# Mutational analysis of an antibody Fv against the intersectin-1 C2 domain

The binder covered a surface of the human intersectin-1 C2 domain where a loop of acidic, polar and nonpolar residues lies beside the face of a β-sheet. All complex structures were predicted, and effects on binding were computed from their interfaces rather than measured.

Target: KKREKAYLVRSQRATGIGRLMVNVVEGIELKPCRSHGKSNPYCEVTMGSQCHITKTIQDTLNPKWNSNCQFFIRDLEQEVLCITVFERDQFSPDDFLGRTEIRVADIKKDQGSKGPV

Starting Fv: VH: EVQLVQSGAEVKKPGASVKVSCKASGYDFEEYIIHWVRQAPGQGLEWIGGIAPEDGETKYRQKFQGRVTMTADTSTSTVYMELSSLRSEDTAVYYCARLRKRRFRSIQRYYLDVWGQGTLVTVSS VL: DVQVTQSPSSLSASVGDRVTITCRSSQSLERYGGQVFLSWYLHKPGKAPQLLIYEASNRYSGVPDRFSGSGSGTDFTLTISSLQPEDFATYYCMQLLRSPFTFGQGTKVEIK

Numbering is sequential along each chain. H: and L: mark the binder's heavy and light chains, and target residues have no prefix. Initially, CDR-H1 and CDR-H2 met Q90 and F91, the light chain met F91–P93, and CDR-H3 reached from this loop to I53. Each trial modified the template, the best design so far.

## H:K101H

H:K101, in CDR-H3, hydrogen-bonded to Q90. With histidine there, predicted binding was essentially unchanged, and the template stayed. Histidine kept the bond, which probably made it an adequate substitute.

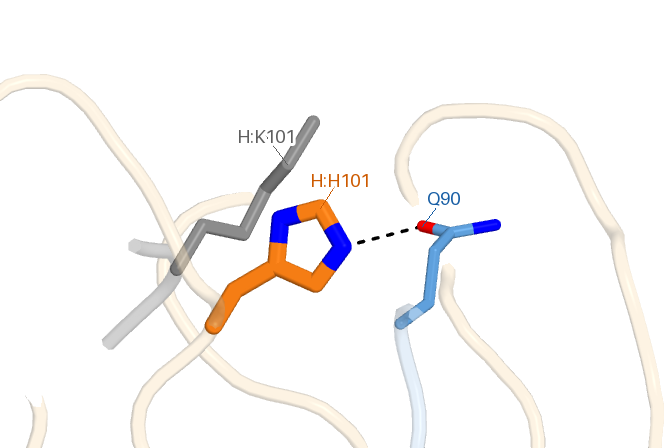
H:K101H beside Q90, with the old side chain gray, the new one orange and the target blue. Only one of the repeated predictions is pictured each time, with dashes for its possible hydrogen bonds; the text counts only contacts that most of the models share.

## H:R105F

H:R105, in CDR-H3, only grazed C51. Phenylalanine left the Fv about as likely to bind, by the model, and was not adopted. It rested on I53, a gain perhaps offset by loss of the bond between H:K101 and Q90.

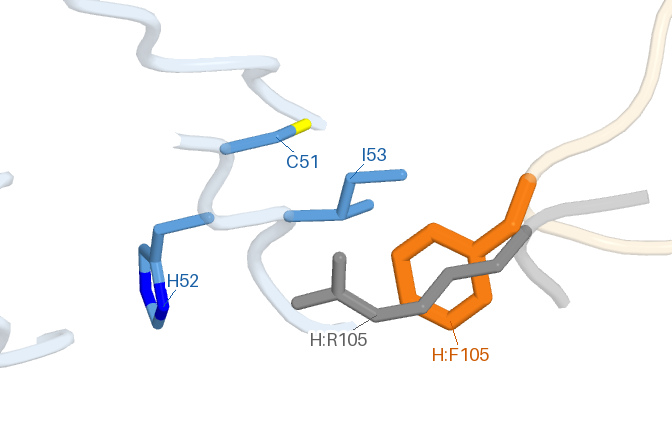
H:R105F with target residues C51, H52 and I53.

## H:Y110M

The ring of H:Y110, in CDR-H3, lay against S92 and P93. The methionine variant was predicted to bind better and became the template. Methionine covered the same residues, while H:K101 exchanged its Q90 bond for a salt bridge with D94 and hydrogen bonds to the D89 and S92 backbone. A slimmer, flexible side chain may have let CDR-H3 settle against the loop.

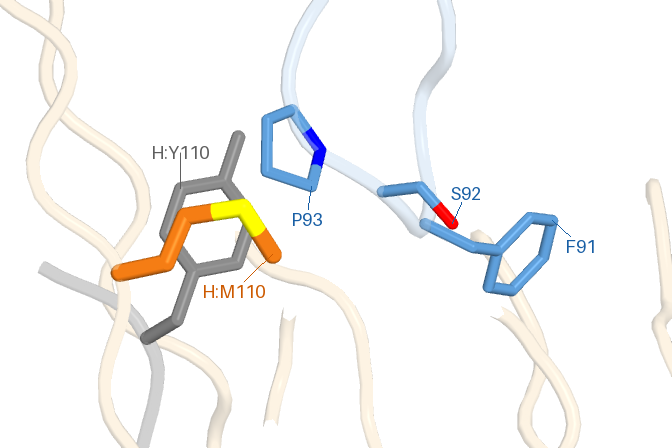
H:Y110M with F91, S92 and P93.

## H:R105I + H:Q108T

H:R105 now touched C51 and bonded to the G48 backbone, while H:Q108 lay along P93 and D94 and bonded to the latter's backbone. The double mutant was predicted to bind slightly worse and was set aside. Isoleucine retained C51, but threonine hardly reached P93. Both hydrogen bonds disappeared, suggesting a small cost from shortening these side chains.

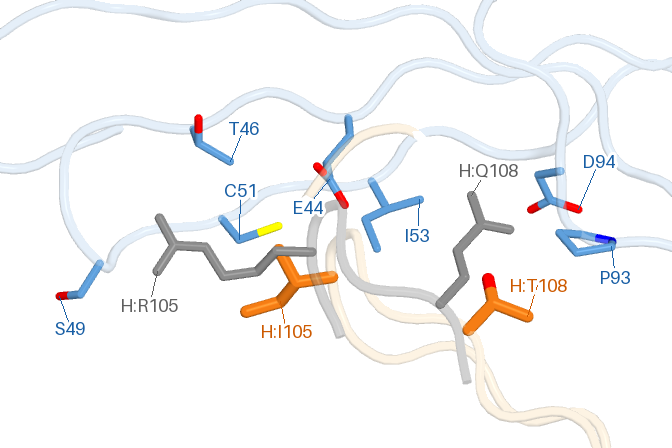
H:R105I + H:Q108T with nearby residues, including C51, P93 and D94.

## L:R31H

L:R31, in CDR-L1, formed a salt bridge with D95. Histidine made the Fv more likely to bind, by the model, and was carried forward. It gave up the bridge, leaned on P93 and hydrogen-bonded to the D94 backbone. A compact residue may fit this loop better than a long arginine, despite the latter's complementary charge.

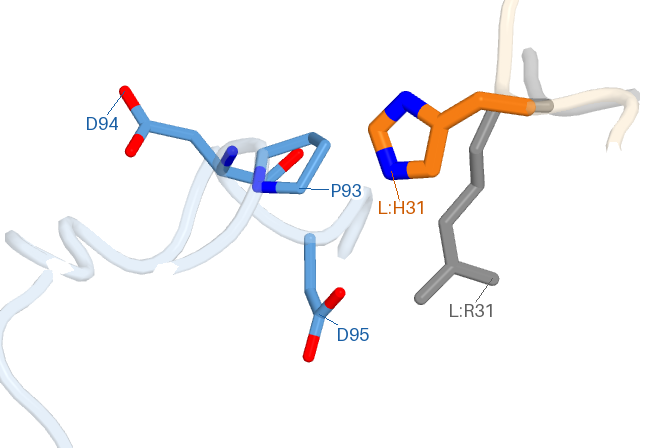
L:R31H with P93, D94 and D95.

## H:R103L + L:L97Y

H:R103, in CDR-H3, contacted Y42 and F86, hydrogen-bonded to Y42 and paired with the charge of E44. L:L97, in CDR-L3, brushed S92 and P93. Predicted to bind slightly better, the double mutant became the template. Leucine lay against E44 and F86, tyrosine reached P93, and the H:R105 backbone bonded to E44. Closer packing on the sheet or the loop could explain the gain, but neither mutation was tested alone.

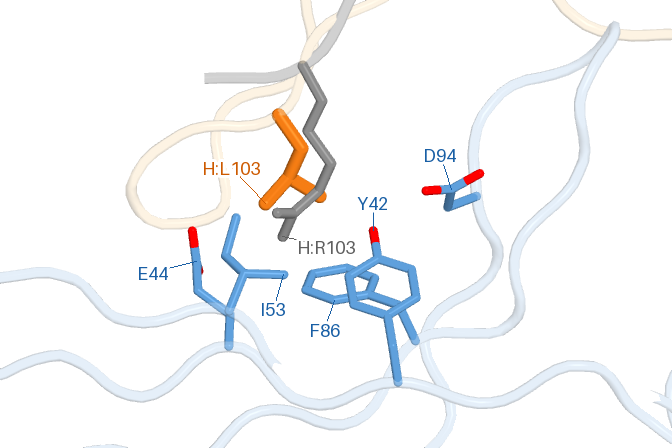
H:R103L with Y42, E44, I53, F86 and D94.

## H:K59L

H:K59, in CDR-H2, rested against F91. Leucine made no appreciable difference to predicted binding and was not kept. It also met F91, suggesting that this contact needed hydrocarbon rather than charge.

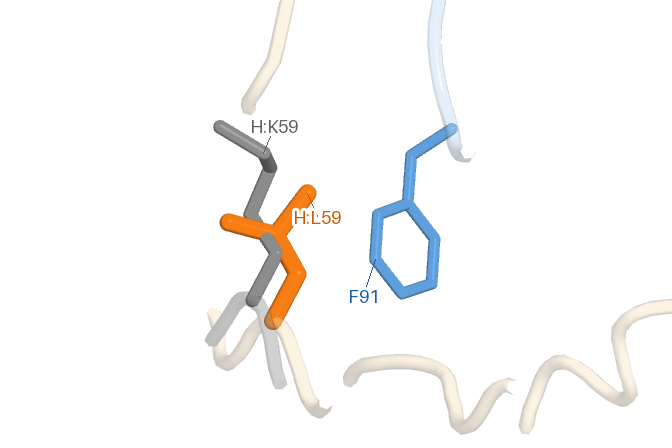
H:K59L beside F91.

## H:R105E

H:R105 touched S49 and bonded through its backbone to E44. The glutamate variant was predicted to bind worse and was rejected. Its backbone bonded to R88 instead, and H:L103 and H:F104 lost their contacts with E44, F86 and C51. Repulsion from E44 plausibly displaced this stretch of CDR-H3.

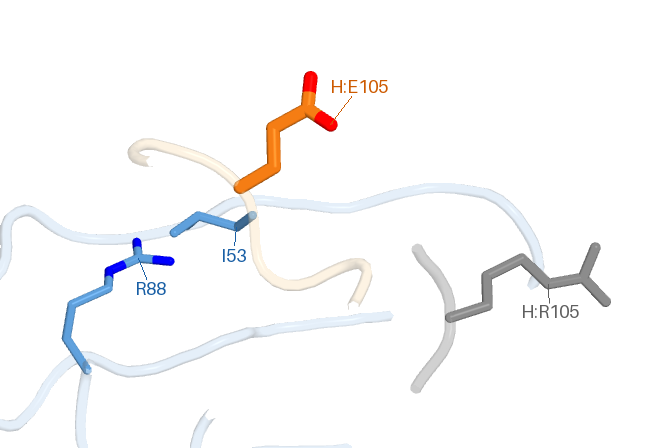
H:R105E with I53 and R88, the old binder superimposed on the new pose.

## H:Q108S + L:H31G

H:Q108 and L:H31 both contacted P93 and bonded to the D94 backbone, and they also lay against D94 and D95, respectively. Shortening both made binding less likely, by the model, so the template stood. Neither replacement held a stable contact, the pose shifted, and H:K101 lost its salt bridge with D94. Together, the original side chains had probably braced the loop.

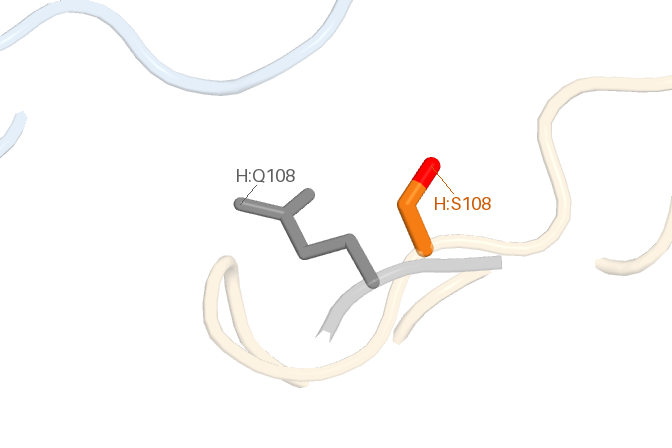
H:Q108S, the old binder superimposed on the new pose, with no target residue near enough to draw.

## H:R105I + H:Q108T on the updated template

This pair recurred with H:R105 now engaging E44 and S49, and H:Q108 still on P93 and D94. It was predicted to bind worse and was dropped. Isoleucine met C51 and threonine kept only P93, while H:L103 left E44 and F86 and H:K101 lost its salt bridge. These β-branched residues may have suited the CDR-H3 conformation poorly.

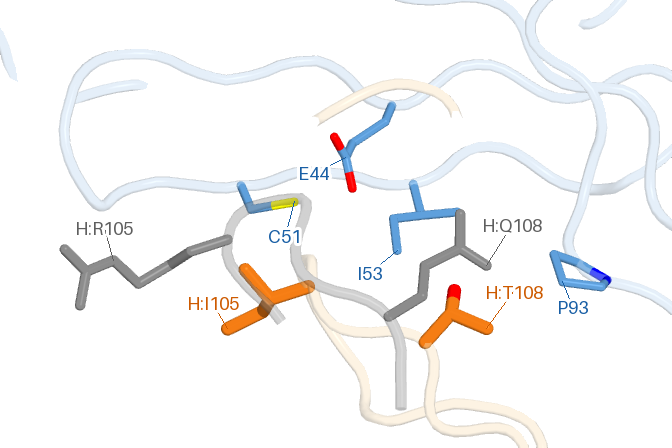
H:R105I + H:Q108T with E44, C51, I53 and P93, the old binder superimposed on the new pose.

## L:H31G

L:H31 touched P93 and D95 and bonded to the D94 backbone. With glycine, the Fv was predicted to bind about equally well, and the template was retained. Glycine made no lasting contact, although H:S106 gained a hydrogen bond to T84. The earlier benefit of histidine may therefore have come largely from removing arginine.

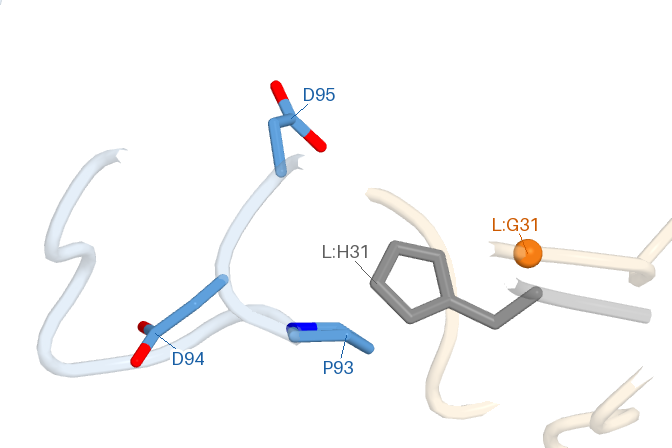
L:H31G with P93, D94 and D95.

## H:L103P

H:L103 sat against E44 and F86. By the model, the proline variant was less likely to bind, and it was discarded. Proline found no stable partner, and H:K101 lost its bond to the D89 backbone. Besides removing leucine's packing, the rigid ring probably distorted CDR-H3.

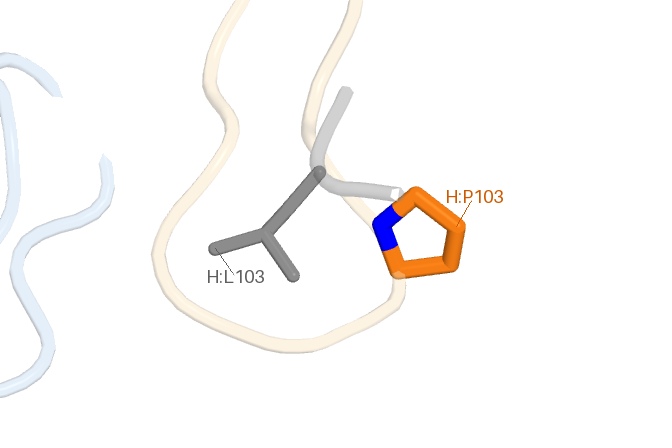
H:L103P, the old binder superimposed on the new pose, with no target residue near enough to draw.

## H:Q108I

H:Q108 lay along P93 and D94 and bonded to the D94 backbone. Predicted binding held level with isoleucine, which was not adopted. It preserved the packing without the hydrogen bond. Covering both residues, as neither serine nor threonine had done, thus seemed more important than polarity.

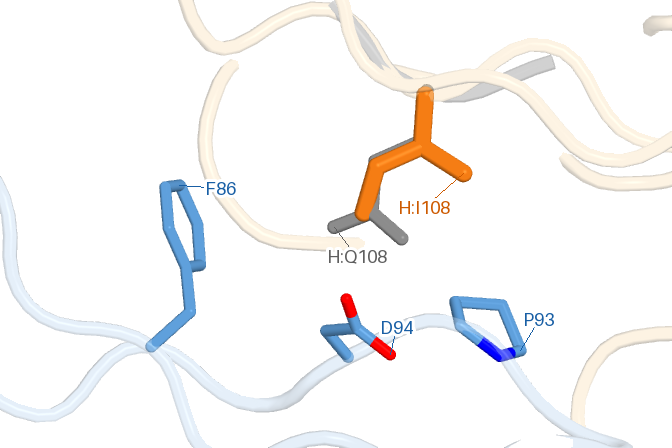
H:Q108I with F86, P93 and D94.

## H:E57G + L:Y97W

H:E57, in CDR-H2, hydrogen-bonded to Q90 and touched F91, while L:Y97 rested on P93. This combination was predicted to bind worse and went no further. Tryptophan kept P93, but glycine scarcely reached Q90 or F91, and L:H31 left P93. Either the missing glutamate or crowding by the larger ring could have been responsible.

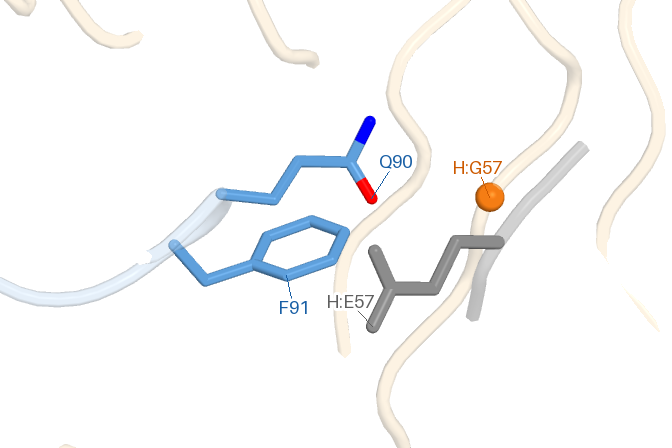
H:E57G with Q90 and F91.

## H:F104S + L:H31G

H:F104, in CDR-H3, contacted C51, and L:H31 engaged P93–D95. The model rated the double mutant less likely to bind, leaving the template unchanged. Neither new residue held the target, and H:L103 lost E44 and F86. Because L:H31G alone was tolerated, removing the phenylalanine was the likelier cause, although a joint effect remained possible.

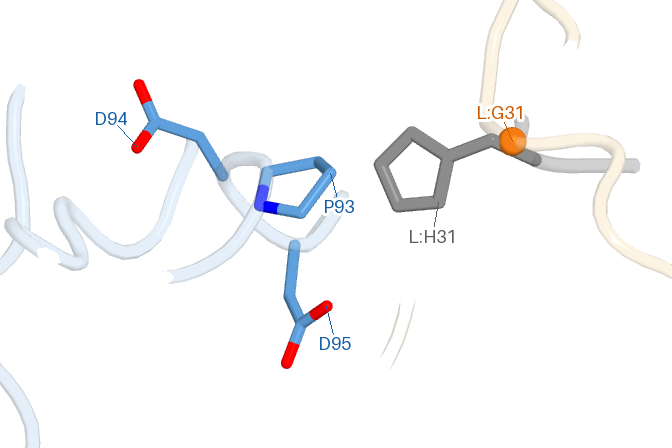
L:H31G beside P93, D94 and D95.

## L:Y32A

L:Y32, in CDR-L1, leaned on F96. The alanine variant was predicted to bind much like the template and did not replace it. Alanine only skimmed F96, suggesting that this aromatic contact contributed little.

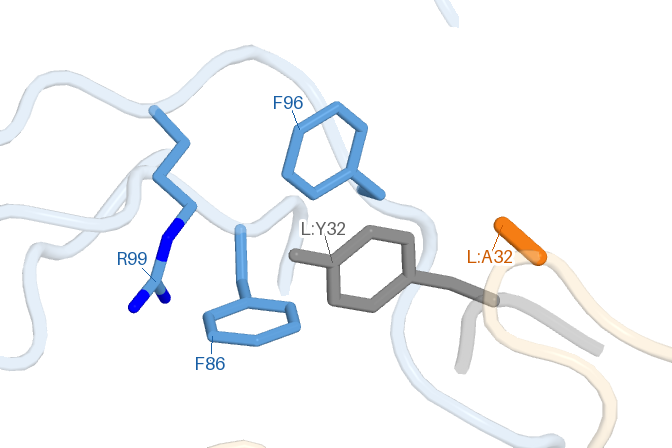
L:Y32A with F86, F96 and R99.

## H:R105I + L:F101Y

H:R105 engaged E44 and S49, and L:F101, in CDR-L3, lay against F91. This variant was predicted to bind far worse and was rejected. Isoleucine touched E44, C51 and I53 without the backbone bond, and H:L103 left E44 and F86. Tyrosine replaced ring packing with hydrogen bonds to S92 and the F91 backbone. Accommodating its hydroxyl may have compounded a disturbance of CDR-H3, but the effects were not separated.

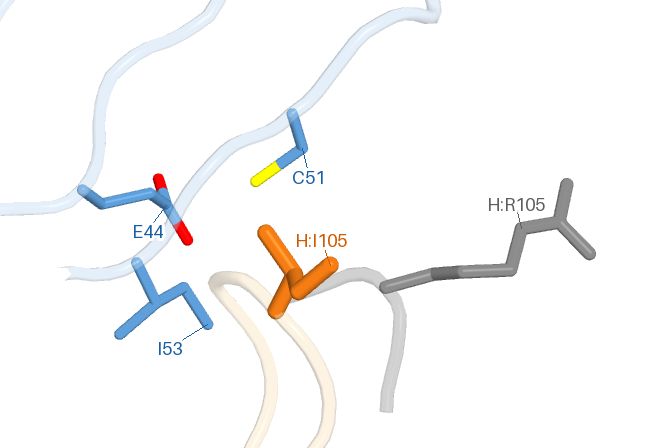
H:R105I with E44, C51 and I53, the old binder superimposed on the new pose.

## H:S106P + H:Q108T

H:S106, in CDR-H3, bonded to E44 through both backbone and side chain, while H:Q108 held P93 and D94. Binding became less likely, by the model, and neither mutation was kept. Proline met F86, threonine retained only P93, and H:L103 lost its sheet contacts, although H:R105 gained a salt bridge with E44. Proline has no amide hydrogen or hydroxyl to offer E44, which may have added to the cost of threonine's short reach.

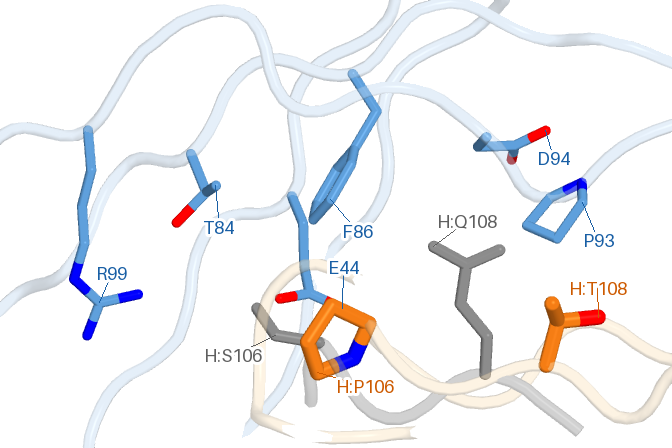
H:S106P + H:Q108T with E44, T84, F86, P93, D94 and R99.

## H:T58F + H:L103M

H:T58, in CDR-H2, grazed F91, and H:L103 contacted E44 and F86. The pair was about neutral for predicted binding, so the template remained. Phenylalanine stayed at the margin of F91, while methionine kept F86, suggesting that another flexible hydrophobic residue could stand in for leucine.

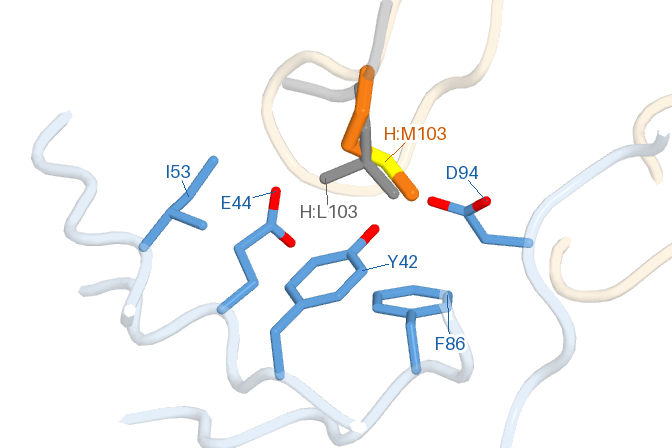
H:L103M with Y42, E44, I53, F86 and D94.

## H:R103L + H:Y110M + L:R31H + L:L97Y

The best design carried these four mutations. It was predicted to bind far better than the starting Fv, with moderate confidence in the modelled interface.

Final Fv: VH: EVQLVQSGAEVKKPGASVKVSCKASGYDFEEYIIHWVRQAPGQGLEWIGGIAPEDGETKYRQKFQGRVTMTADTSTSTVYMELSSLRSEDTAVYYCARLRKRLFRSIQRMYLDVWGQGTLVTVSS VL: DVQVTQSPSSLSASVGDRVTITCRSSQSLEHYGGQVFLSWYLHKPGKAPQLLIYEASNRYSGVPDRFSGSGSGTDFTLTISSLQPEDFATYYCMQLYRSPFTFGQGTKVEIK

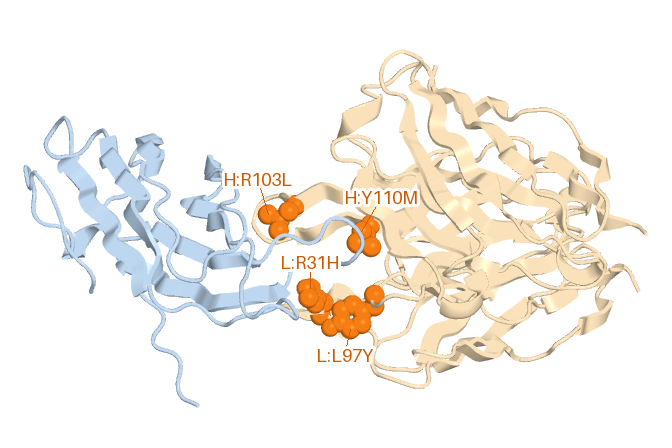
The final complex, with the target pale blue, the binder pale orange and the mutated side chains as orange spheres.

The predictions favored a binder that enclosed the D89–D95 loop while laying CDR-H3 against the adjacent sheet. At the loop, this meant polar H:D55 and H:E57 for Q90, nonpolar H:I33 and L:F101 for F91, and positive H:K101 for D94. Around P93, they favored flexible methionine at H:110, enough bulk at H:108 to cover D94 too, something smaller than arginine at L:31, and possibly tyrosine at L:97. On the sheet, they favored leucine or methionine at H:103, phenylalanine at H:104, and hydrogen bonds to E44 from H:S106 and the H:105 backbone.

The predictions argued against glutamate at H:105 and proline at H:103. Evidence from paired mutations also cautioned against isoleucine at H:105, proline at H:106, small residues at H:57, H:104 or H:108, tryptophan at L:97 and tyrosine at L:101. New contacts did not improve predicted binding when CDR-H3 lost its hold on E44 and F86.